The target is a PE domain-containing protein from Amycolatopsis taiwanensis, and the sequence used here may be a single domain of it. Its binding site is a long, mostly helical surface where hydrophobic side chains lie among polar and charged ones, with loop residues at either end.

Target sequence: MAEQFQFDPAPVDRAIARLNKLLEQVTRDAQRVGQLGHVTRPGDAPDTLAFHGKLTSSMSRLADQHQAFAQAVEAQIERLQLVKQQYTKTDQSAAAQLGGYR

The starting design is an 81-residue minibinder with two helices, the second of which supplies most of the interface.

Starting sequence: MDDLEKEFKKLEDEAKEINERIRKEAKKIEKADDDDDYVKNAEALVELQESLREKLLKLHEKMVALVAKEVFEDMKKGKKK

Backbone model:
């Protein structure tokens, strides 16, 4: 009696593995950006001060973007793990519950 | 939507390349000892940093799309060969 979707965990497992690799890479890149750290300017000429400010601001925005992206990747991994657990436990019908019960 | 996976990989590779260029440019600015040299290298580094930030934004968007495709569509395809 094969009448509906069967849950196959393999696509979810592949996605999780891909996201874990991405998380490691983004985390390492974030550390690298942080290590660019404080750049010492050679003087106080107006253009030097202006570009030092631009560089510092750009570096801060890049660090924030890395952190936000890493957090988004981590959240997706957690979500996929919960989805996999939920489908594995309740592969059949549990009545009108949340989570796509039909 | 193999195209989506290829696009994501391309963005990953581009981000890696920009990251390498940022590292090299940071070494140049660390050695800058006059204002003109500093300004030139700082401008280049800012452009690279903004480019990398743009790539991260695109990677985020494509990551969401790729995960949805791999999980949602592939799970549904399980009923059909």
């Amino acid at each position: 009696m094969a009448e509906q979707f069967q849950f196959d965990p393999a696509p979810v497992d592949r996605a999780i593995a891909r996201l874990n690799k991405l998380l490691e890479q983004v985390t390492r890149d974030a550390q690298r950006v942080g290590q660019l750290g404080h750049v010492t300017r050679p003087g106080d000429a107006p253009d030097t001060l202006a570009f030092h400010g631009k560089l510092t601001s750009s570096m801060s925005r890049l660090a924030d973007q890395h952190q936000a992206f890493a957090q988004a990747v981590e959240a997706q991994i957690e979500r996929l793990q919960l989805v996999k657990q939920q489908y594995t436990k309740t592969d059949q019908s549990a009545a009108a519950q949340l989570g796509g019960y039909r | 939507m193999d195209d989506l996976e290829k696009e994501f990989k391309k963005l990953e590779d581009e981000a890696k390349e920009i990251n390498e260029r940022i590292r090299k440019e940071a070494k140049k600015i660390e050695k800058a000892d006059d204002d003109d040299d500093y300004v030139k290298n700082a401008e280049a580094l800012v452009e690279l940093q903004e480019s990398l930030r743009e790539k991260l934004l695109k990677l985020h968007e494509k990551m969401v799309a790729l995960v949805a495709k791999e999980v949602f569509e592939d799970m549904k395809k399980g009923k059909k060969k």

All structures and binding effects described here are computed, and none is measured. Each variant mutates the binder that is the current lead, initially the starting design.

## Phe8Trp

Phe8Trp, in the first helix, is predicted to bind worse than the starting design. The larger indole rests against target Arg18 and Leu22, just as the phenyl ring does. Elsewhere, binder Asn19 gains a hydrogen bond to target Asp29, while binder Glu50 loses its polar links to target Ser58 and Arg61. The extra bulk finds no new partner and may disturb the overall fit.

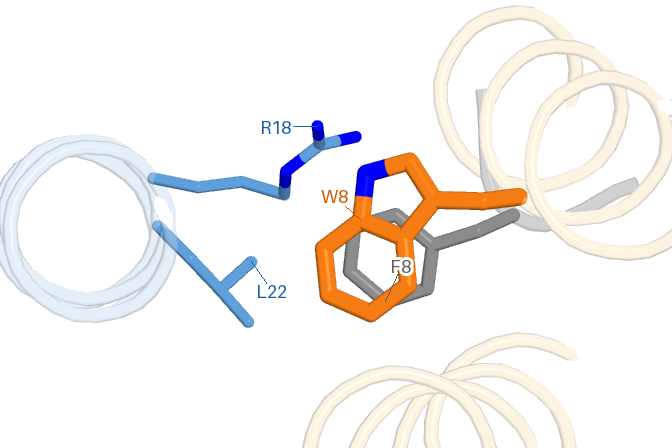
Phe8Trp beside target Arg18 and Leu22, with the old side chain gray, the new one orange and target residues blue. Throughout, dashed lines are the polar contacts of just the one model drawn; the text follows the consensus of the predictions, so the two can differ.

## Lys16Met + Leu52Phe

With Lys16Met + Leu52Phe, one mutation in each helix, predicted binding is greatly reduced. Methionine settles against target Gln25, which lysine only grazes, and phenylalanine reaches target His66 as well as Leu62. However, binder Phe8 loses target Leu22, and binder Val46 loses target Lys54 and Leu55. Local gains may come at the expense of packing elsewhere, though neither mutation can be blamed individually.

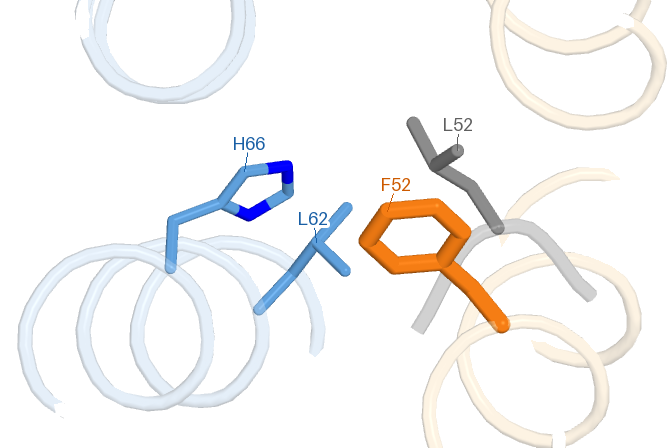
Leu52Phe with target Leu62 and His66.

## Glu50Met + Leu59Met

The second-helix pair Glu50Met + Leu59Met comes out behind in the prediction. Glutamate offers a hydrogen bond to target Ser58 and a salt bridge to target Arg61, whereas the uncharged methionine finds no lasting partner. At binder position 59, both side chains lie against target Phe69. The lost polar contacts are a possible cause, but the two effects are not separated.

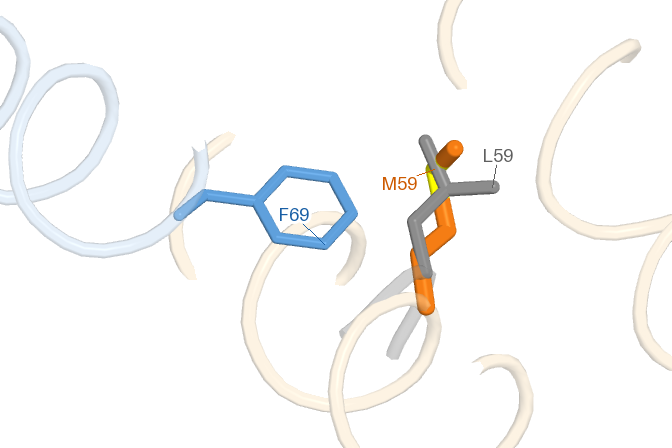
Leu59Met beside target Phe69.

## Asp74Ala

Predicted affinity is higher with Asp74Ala, late in the second helix. Aspartate contacts target Pro11; alanine keeps that contact, adds target Phe7 and forms a backbone-to-backbone hydrogen bond with target Asp8. A small, uncharged side chain plausibly lets the helix approach this partly hydrophobic, partly acidic segment. Binder Glu50 loses its polar contacts here too, so they appear dispensable. This variant becomes the current lead.

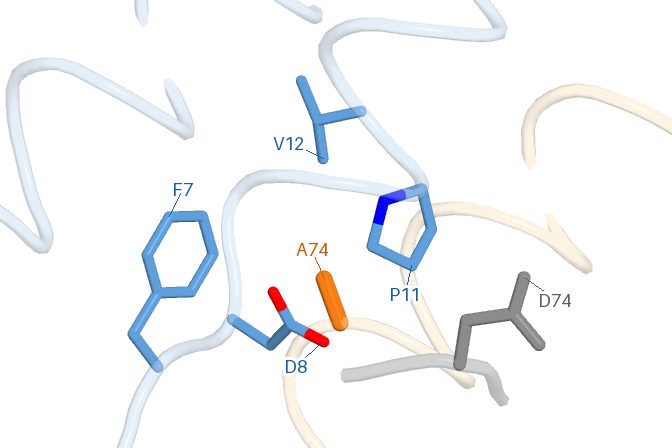
Asp74Ala with target Phe7, Asp8, Pro11 and Val12, the old binder overlaid on the new pose.

## Tyr38Pro

Tyr38Pro, early in the second helix, is predicted to bind far worse than the current lead. Tyrosine nestles among target Arg41, Pro42, Thr48 and His52, and hydrogen-bonds to the histidine. With proline, the binder cannot be placed reliably on the target. Proline lacks both the aromatic ring and the hydroxyl, and may also distort the helix.

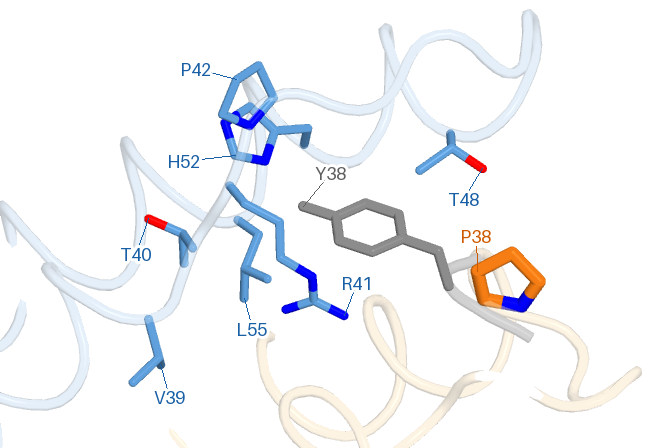
Tyr38Pro among target residues including Arg41, Pro42, Thr48 and His52.

## Tyr38Leu

Tyr38Leu lowers predicted affinity sharply. Leucine holds none of tyrosine's contacts, the pose shifts, and binder Val39 and Glu43 lose target Asp47 and Phe51, respectively. Since leucine suits a helix well, the two substitutions together suggest that tyrosine's own reach, ring and hydrogen bond are what matter here.

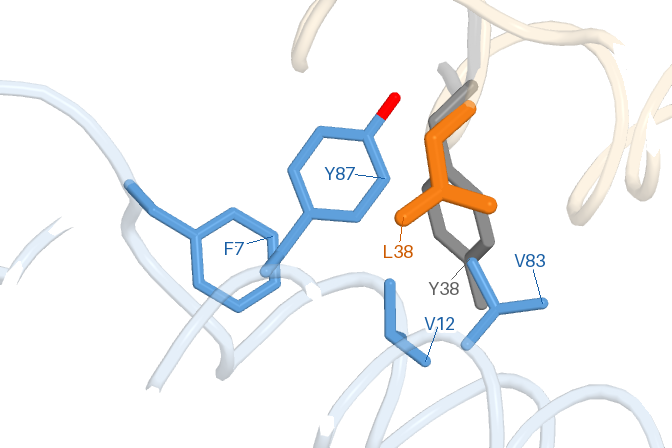
Tyr38Leu, with the old binder overlaid on the new pose and target Phe7, Val12, Val83 and Tyr87 drawn.

## Glu14Arg + Ile22Val

Predicted binding is essentially unchanged by Glu14Arg + Ile22Val in the first helix. Binder position 14 has no persistent target contact with either charge. Isoleucine only brushes target Leu36 and Leu62, and valine brushes Leu36 alone. Little interface is at stake, and neither mutation is kept.

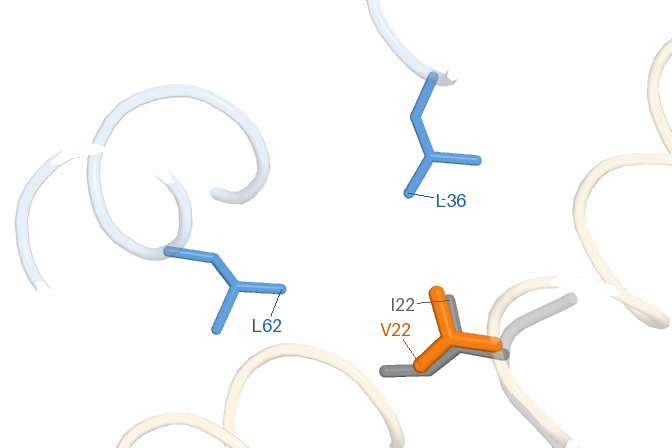
Ile22Val near target Leu36 and Leu62.

## Leu59Tyr + Glu73Asp

Leu59Tyr + Glu73Asp, both in the second helix, is expected to hurt binding. Tyrosine retains target Phe69 and adds Leu22, while the shorter acid still meets target Pro11. Binder Glu12, Ala26 and His60 lose their packing against target Leu22, Leu36 and Ala72, respectively. The large ring may unsettle the fit, although its effect is not isolated.

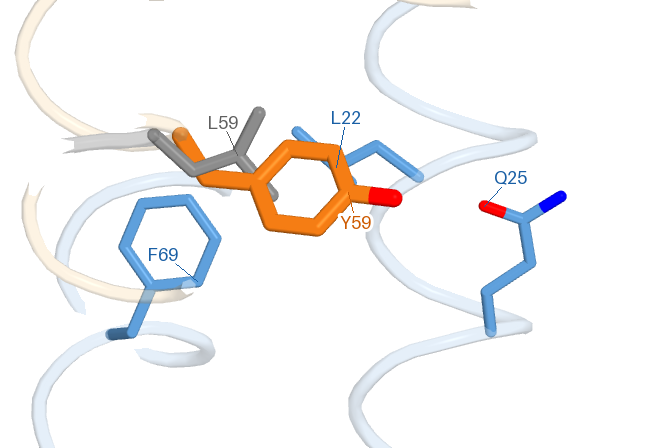
Leu59Tyr with target Leu22, Gln25 and Phe69.

## Val39Asn

Val39Asn, early in the binder's second helix, comes out level in the prediction. Valine touches target Asp47 and Phe51; asparagine keeps Phe51 and hydrogen-bonds to target Thr48. The new bond may merely repay the cost of taking an amide out of water. The current lead keeps valine.

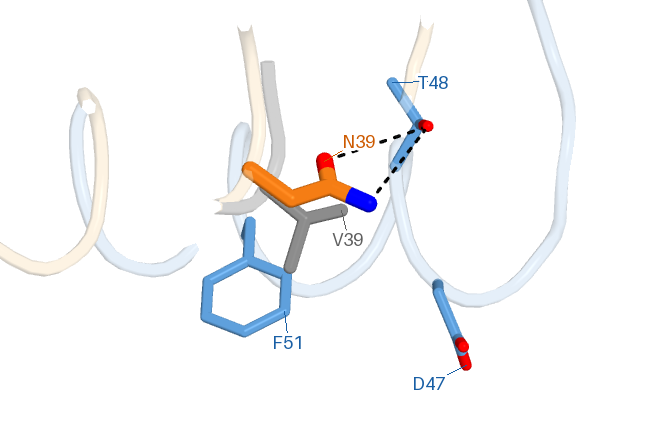
Val39Asn with target Asp47, Thr48 and Phe51.

## Gln49Met

Gln49Met, in the second helix, leaves predicted affinity about the same. Glutamine hydrogen-bonds to target Ser58 and lies against Met59 and Leu62. Methionine appears in a different pose, on the target patch of Leu19, Phe69, Ala72, Val73 and Gln76 otherwise covered by binder Met63. The tie therefore says little about methionine at the original site, and the mutation is set aside.

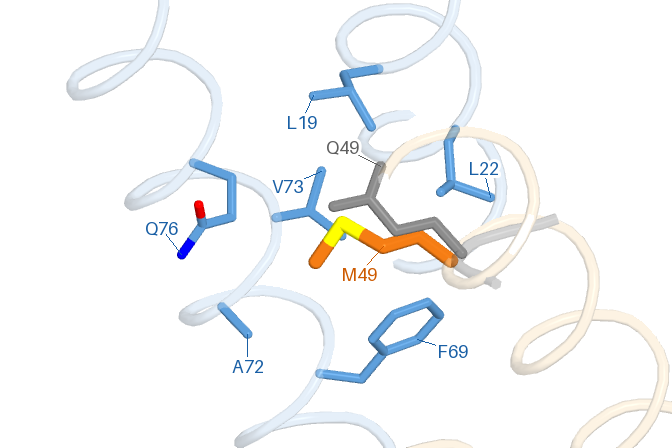
Gln49Met with target Leu19, Leu22, Phe69, Ala72, Val73 and Gln76, the old binder overlaid on the new pose.

## Ile29Val + Gln49Asn

Shortening a side chain in each helix with Ile29Val + Gln49Asn makes no appreciable difference to predicted binding. Valine preserves the contact with target Val39. Asparagine keeps the hydrogen bond to target Ser58 and the contact with Leu62, but gives up target Met59. The main interactions seem to survive the trimming, and the current lead stands.

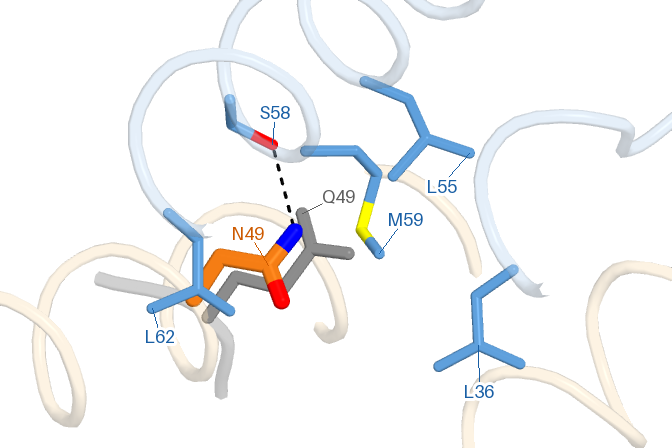
Gln49Asn in the double variant, with target residues including Ser58, Met59 and Leu62.

## Ile29Val

Alone, Ile29Val is predicted to bind about as well as the current lead. Isoleucine's packing against target Val39 gives way to glancing contacts with target Val39 and Leu55. The extra carbon apparently contributes little, and the mutation is not adopted.

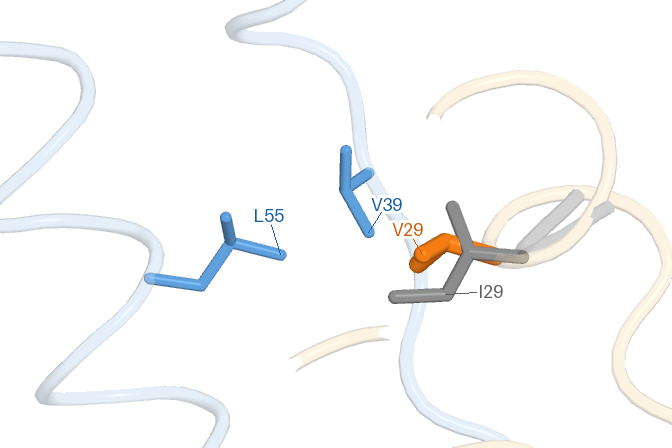
Ile29Val near target Val39 and Leu55.

## Gln49Asn

Gln49Asn by itself is expected neither to help nor to hurt. The shorter amide still hydrogen-bonds to target Ser58 and touches Leu62, while losing target Met59. Binder Glu50 regains its salt bridge to target Arg61. Either amide seems adequate in this background, and glutamine stays.

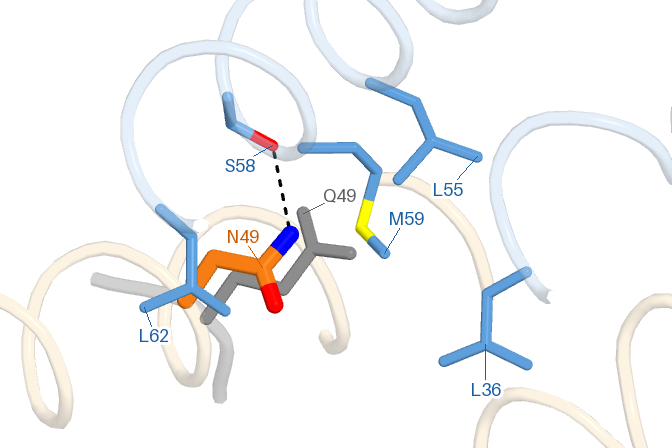
Gln49Asn with target Leu36, Leu55, Ser58, Met59 and Leu62.

## Glu43Met

With Glu43Met in the second helix, predicted binding holds steady. Both side chains lean on target Phe51, and binder His60 loses target Ala72. Methionine is usually a good partner for an aromatic ring, but the methylene groups of glutamate may already provide what this contact needs. The current lead is retained.

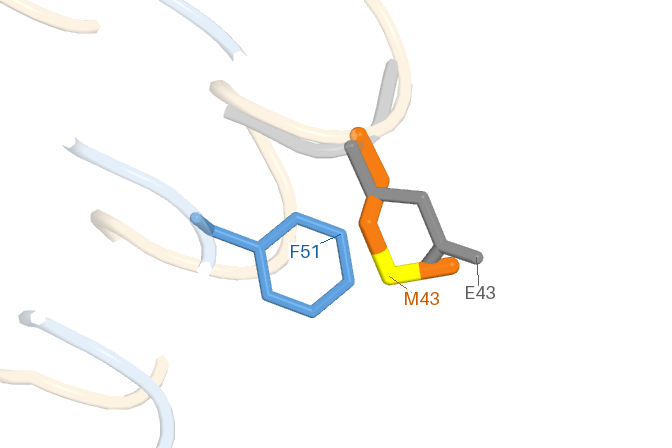
Glu43Met beside target Phe51.

## Asn19Ser + Leu52Ile

Asn19Ser + Leu52Ile, one mutation in each helix, comes out ahead in the prediction. Where asparagine simply touches target Asp29, serine hydrogen-bonds to it and also meets target Gln25. Isoleucine keeps target Leu62 but releases His66. Binder Phe8 trades target Leu22 for Ala15 and Leu19, and binder Met1 reaches target Pro11.

A short hydroxyl side chain suits a nearby carboxylate and may let the first helix seat more favorably. Yet a bond to target Asp29 also appears in the first two variants, so it is no guarantee of improvement, and the credit belongs to the pair. Both mutations join Asp74Ala in the current lead.

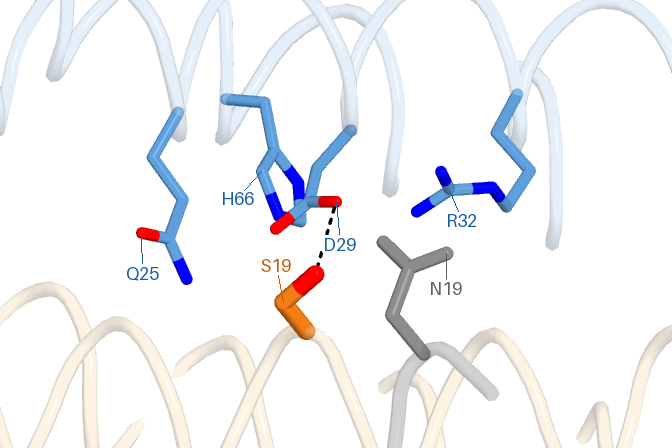
Asn19Ser with target Gln25, Asp29, Arg32 and His66.

## Lys80Asn

Lys80Asn, in the binder's C-terminal tail, matches the new lead in predicted affinity. Lysine only skims target Phe5, and asparagine has no stable partner. The position seems peripheral, and the mutation is not carried forward.

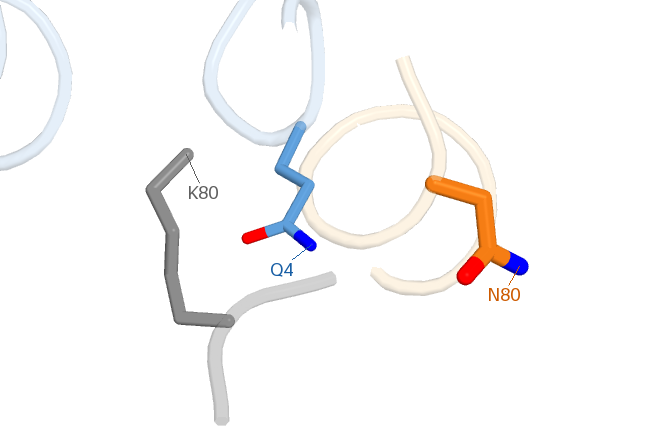
Lys80Asn with target Gln4, the old binder overlaid on the new pose.

## Ala68Gly

Predicted binding stays much the same with Ala68Gly in the second helix. Both residues make only marginal contact with target Arg79, against which binder Val67 now packs. Glycine generally makes a helix less stable, but no net penalty shows here. Alanine remains in the current lead.

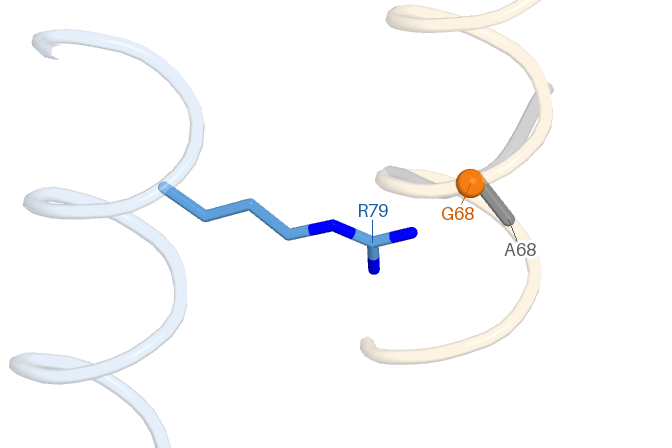
Ala68Gly near target Arg79.

## Met1Phe + Gln49Asn

Met1Phe + Gln49Asn, at the N-terminus and in the second helix, is predicted to bind worse. Phenylalanine loses methionine's contact with target Pro11. In this lead, glutamine hydrogen-bonds to both target Ser58 and Gln65, whereas asparagine scarcely reaches target Ser58, Met59 and Leu62. The earlier neutrality of Gln49Asn points toward Met1Phe, but the shorter amide now loses more, so either may contribute. Neither is kept.

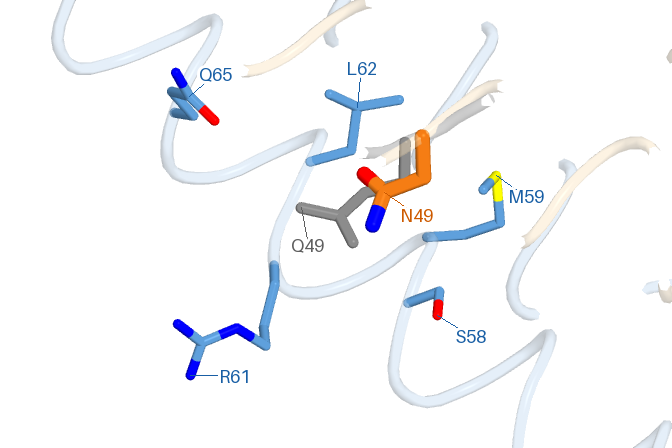
Gln49Asn with target Ser58, Met59, Arg61, Leu62 and Gln65.

## The final design and what the target favors

The best design carries Asn19Ser + Leu52Ile + Asp74Ala. It is predicted to bind far better than the starting design, with a confidently modelled interface.

Final sequence: MDDLEKEFKKLEDEAKEISERIRKEAKKIEKADDDDDYVKNAEALVELQESIREKLLKLHEKMVALVAKEVFEAMKKGKKK

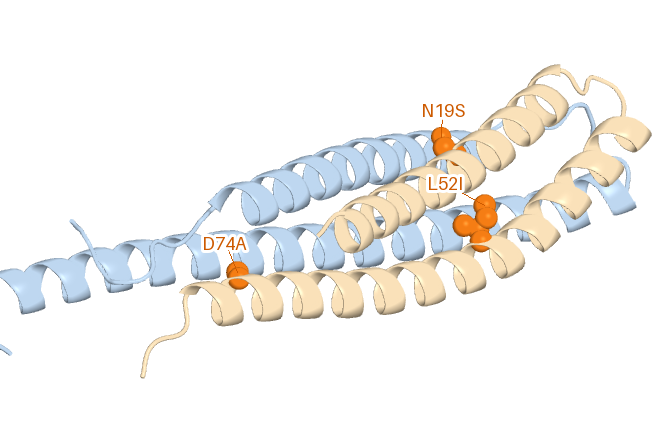
The final complex, with the target pale blue, the binder pale orange and the side chains from Asn19Ser, Leu52Ile and Asp74Ala as orange spheres.

The predictions favor a long helix secured at both ends. At one end, binder Tyr38 fits between the target's loop and His52. At the other, a small, uncharged residue at binder position 74 suits target Phe7 and Pro11. Between them, binder Leu45, Ile52, Leu56, Leu59, Met63 and Val67 cover a hydrophobic strip that includes target Leu55, Leu62, Phe69 and Leu80, although most of these positions are untested by mutation.

Polar contacts border this strip. The models favor an amide at binder position 49 that reaches target Ser58, and serine at position 19 facing target Asp29, in combination with isoleucine at 52. Binder positions 14, 22, 29, 39, 43, 68 and 80 accept the substitutions tried without predicted gain.

The predictions argue most strongly against replacing binder Tyr38. They also disfavor tryptophan at position 8 and, on the weaker evidence of paired mutations, aromatic rings at 52 and 59. On this surface, added bulk tends to be accompanied by lost contacts elsewhere, so the modelled fit of the whole binder counts for more than one new local contact.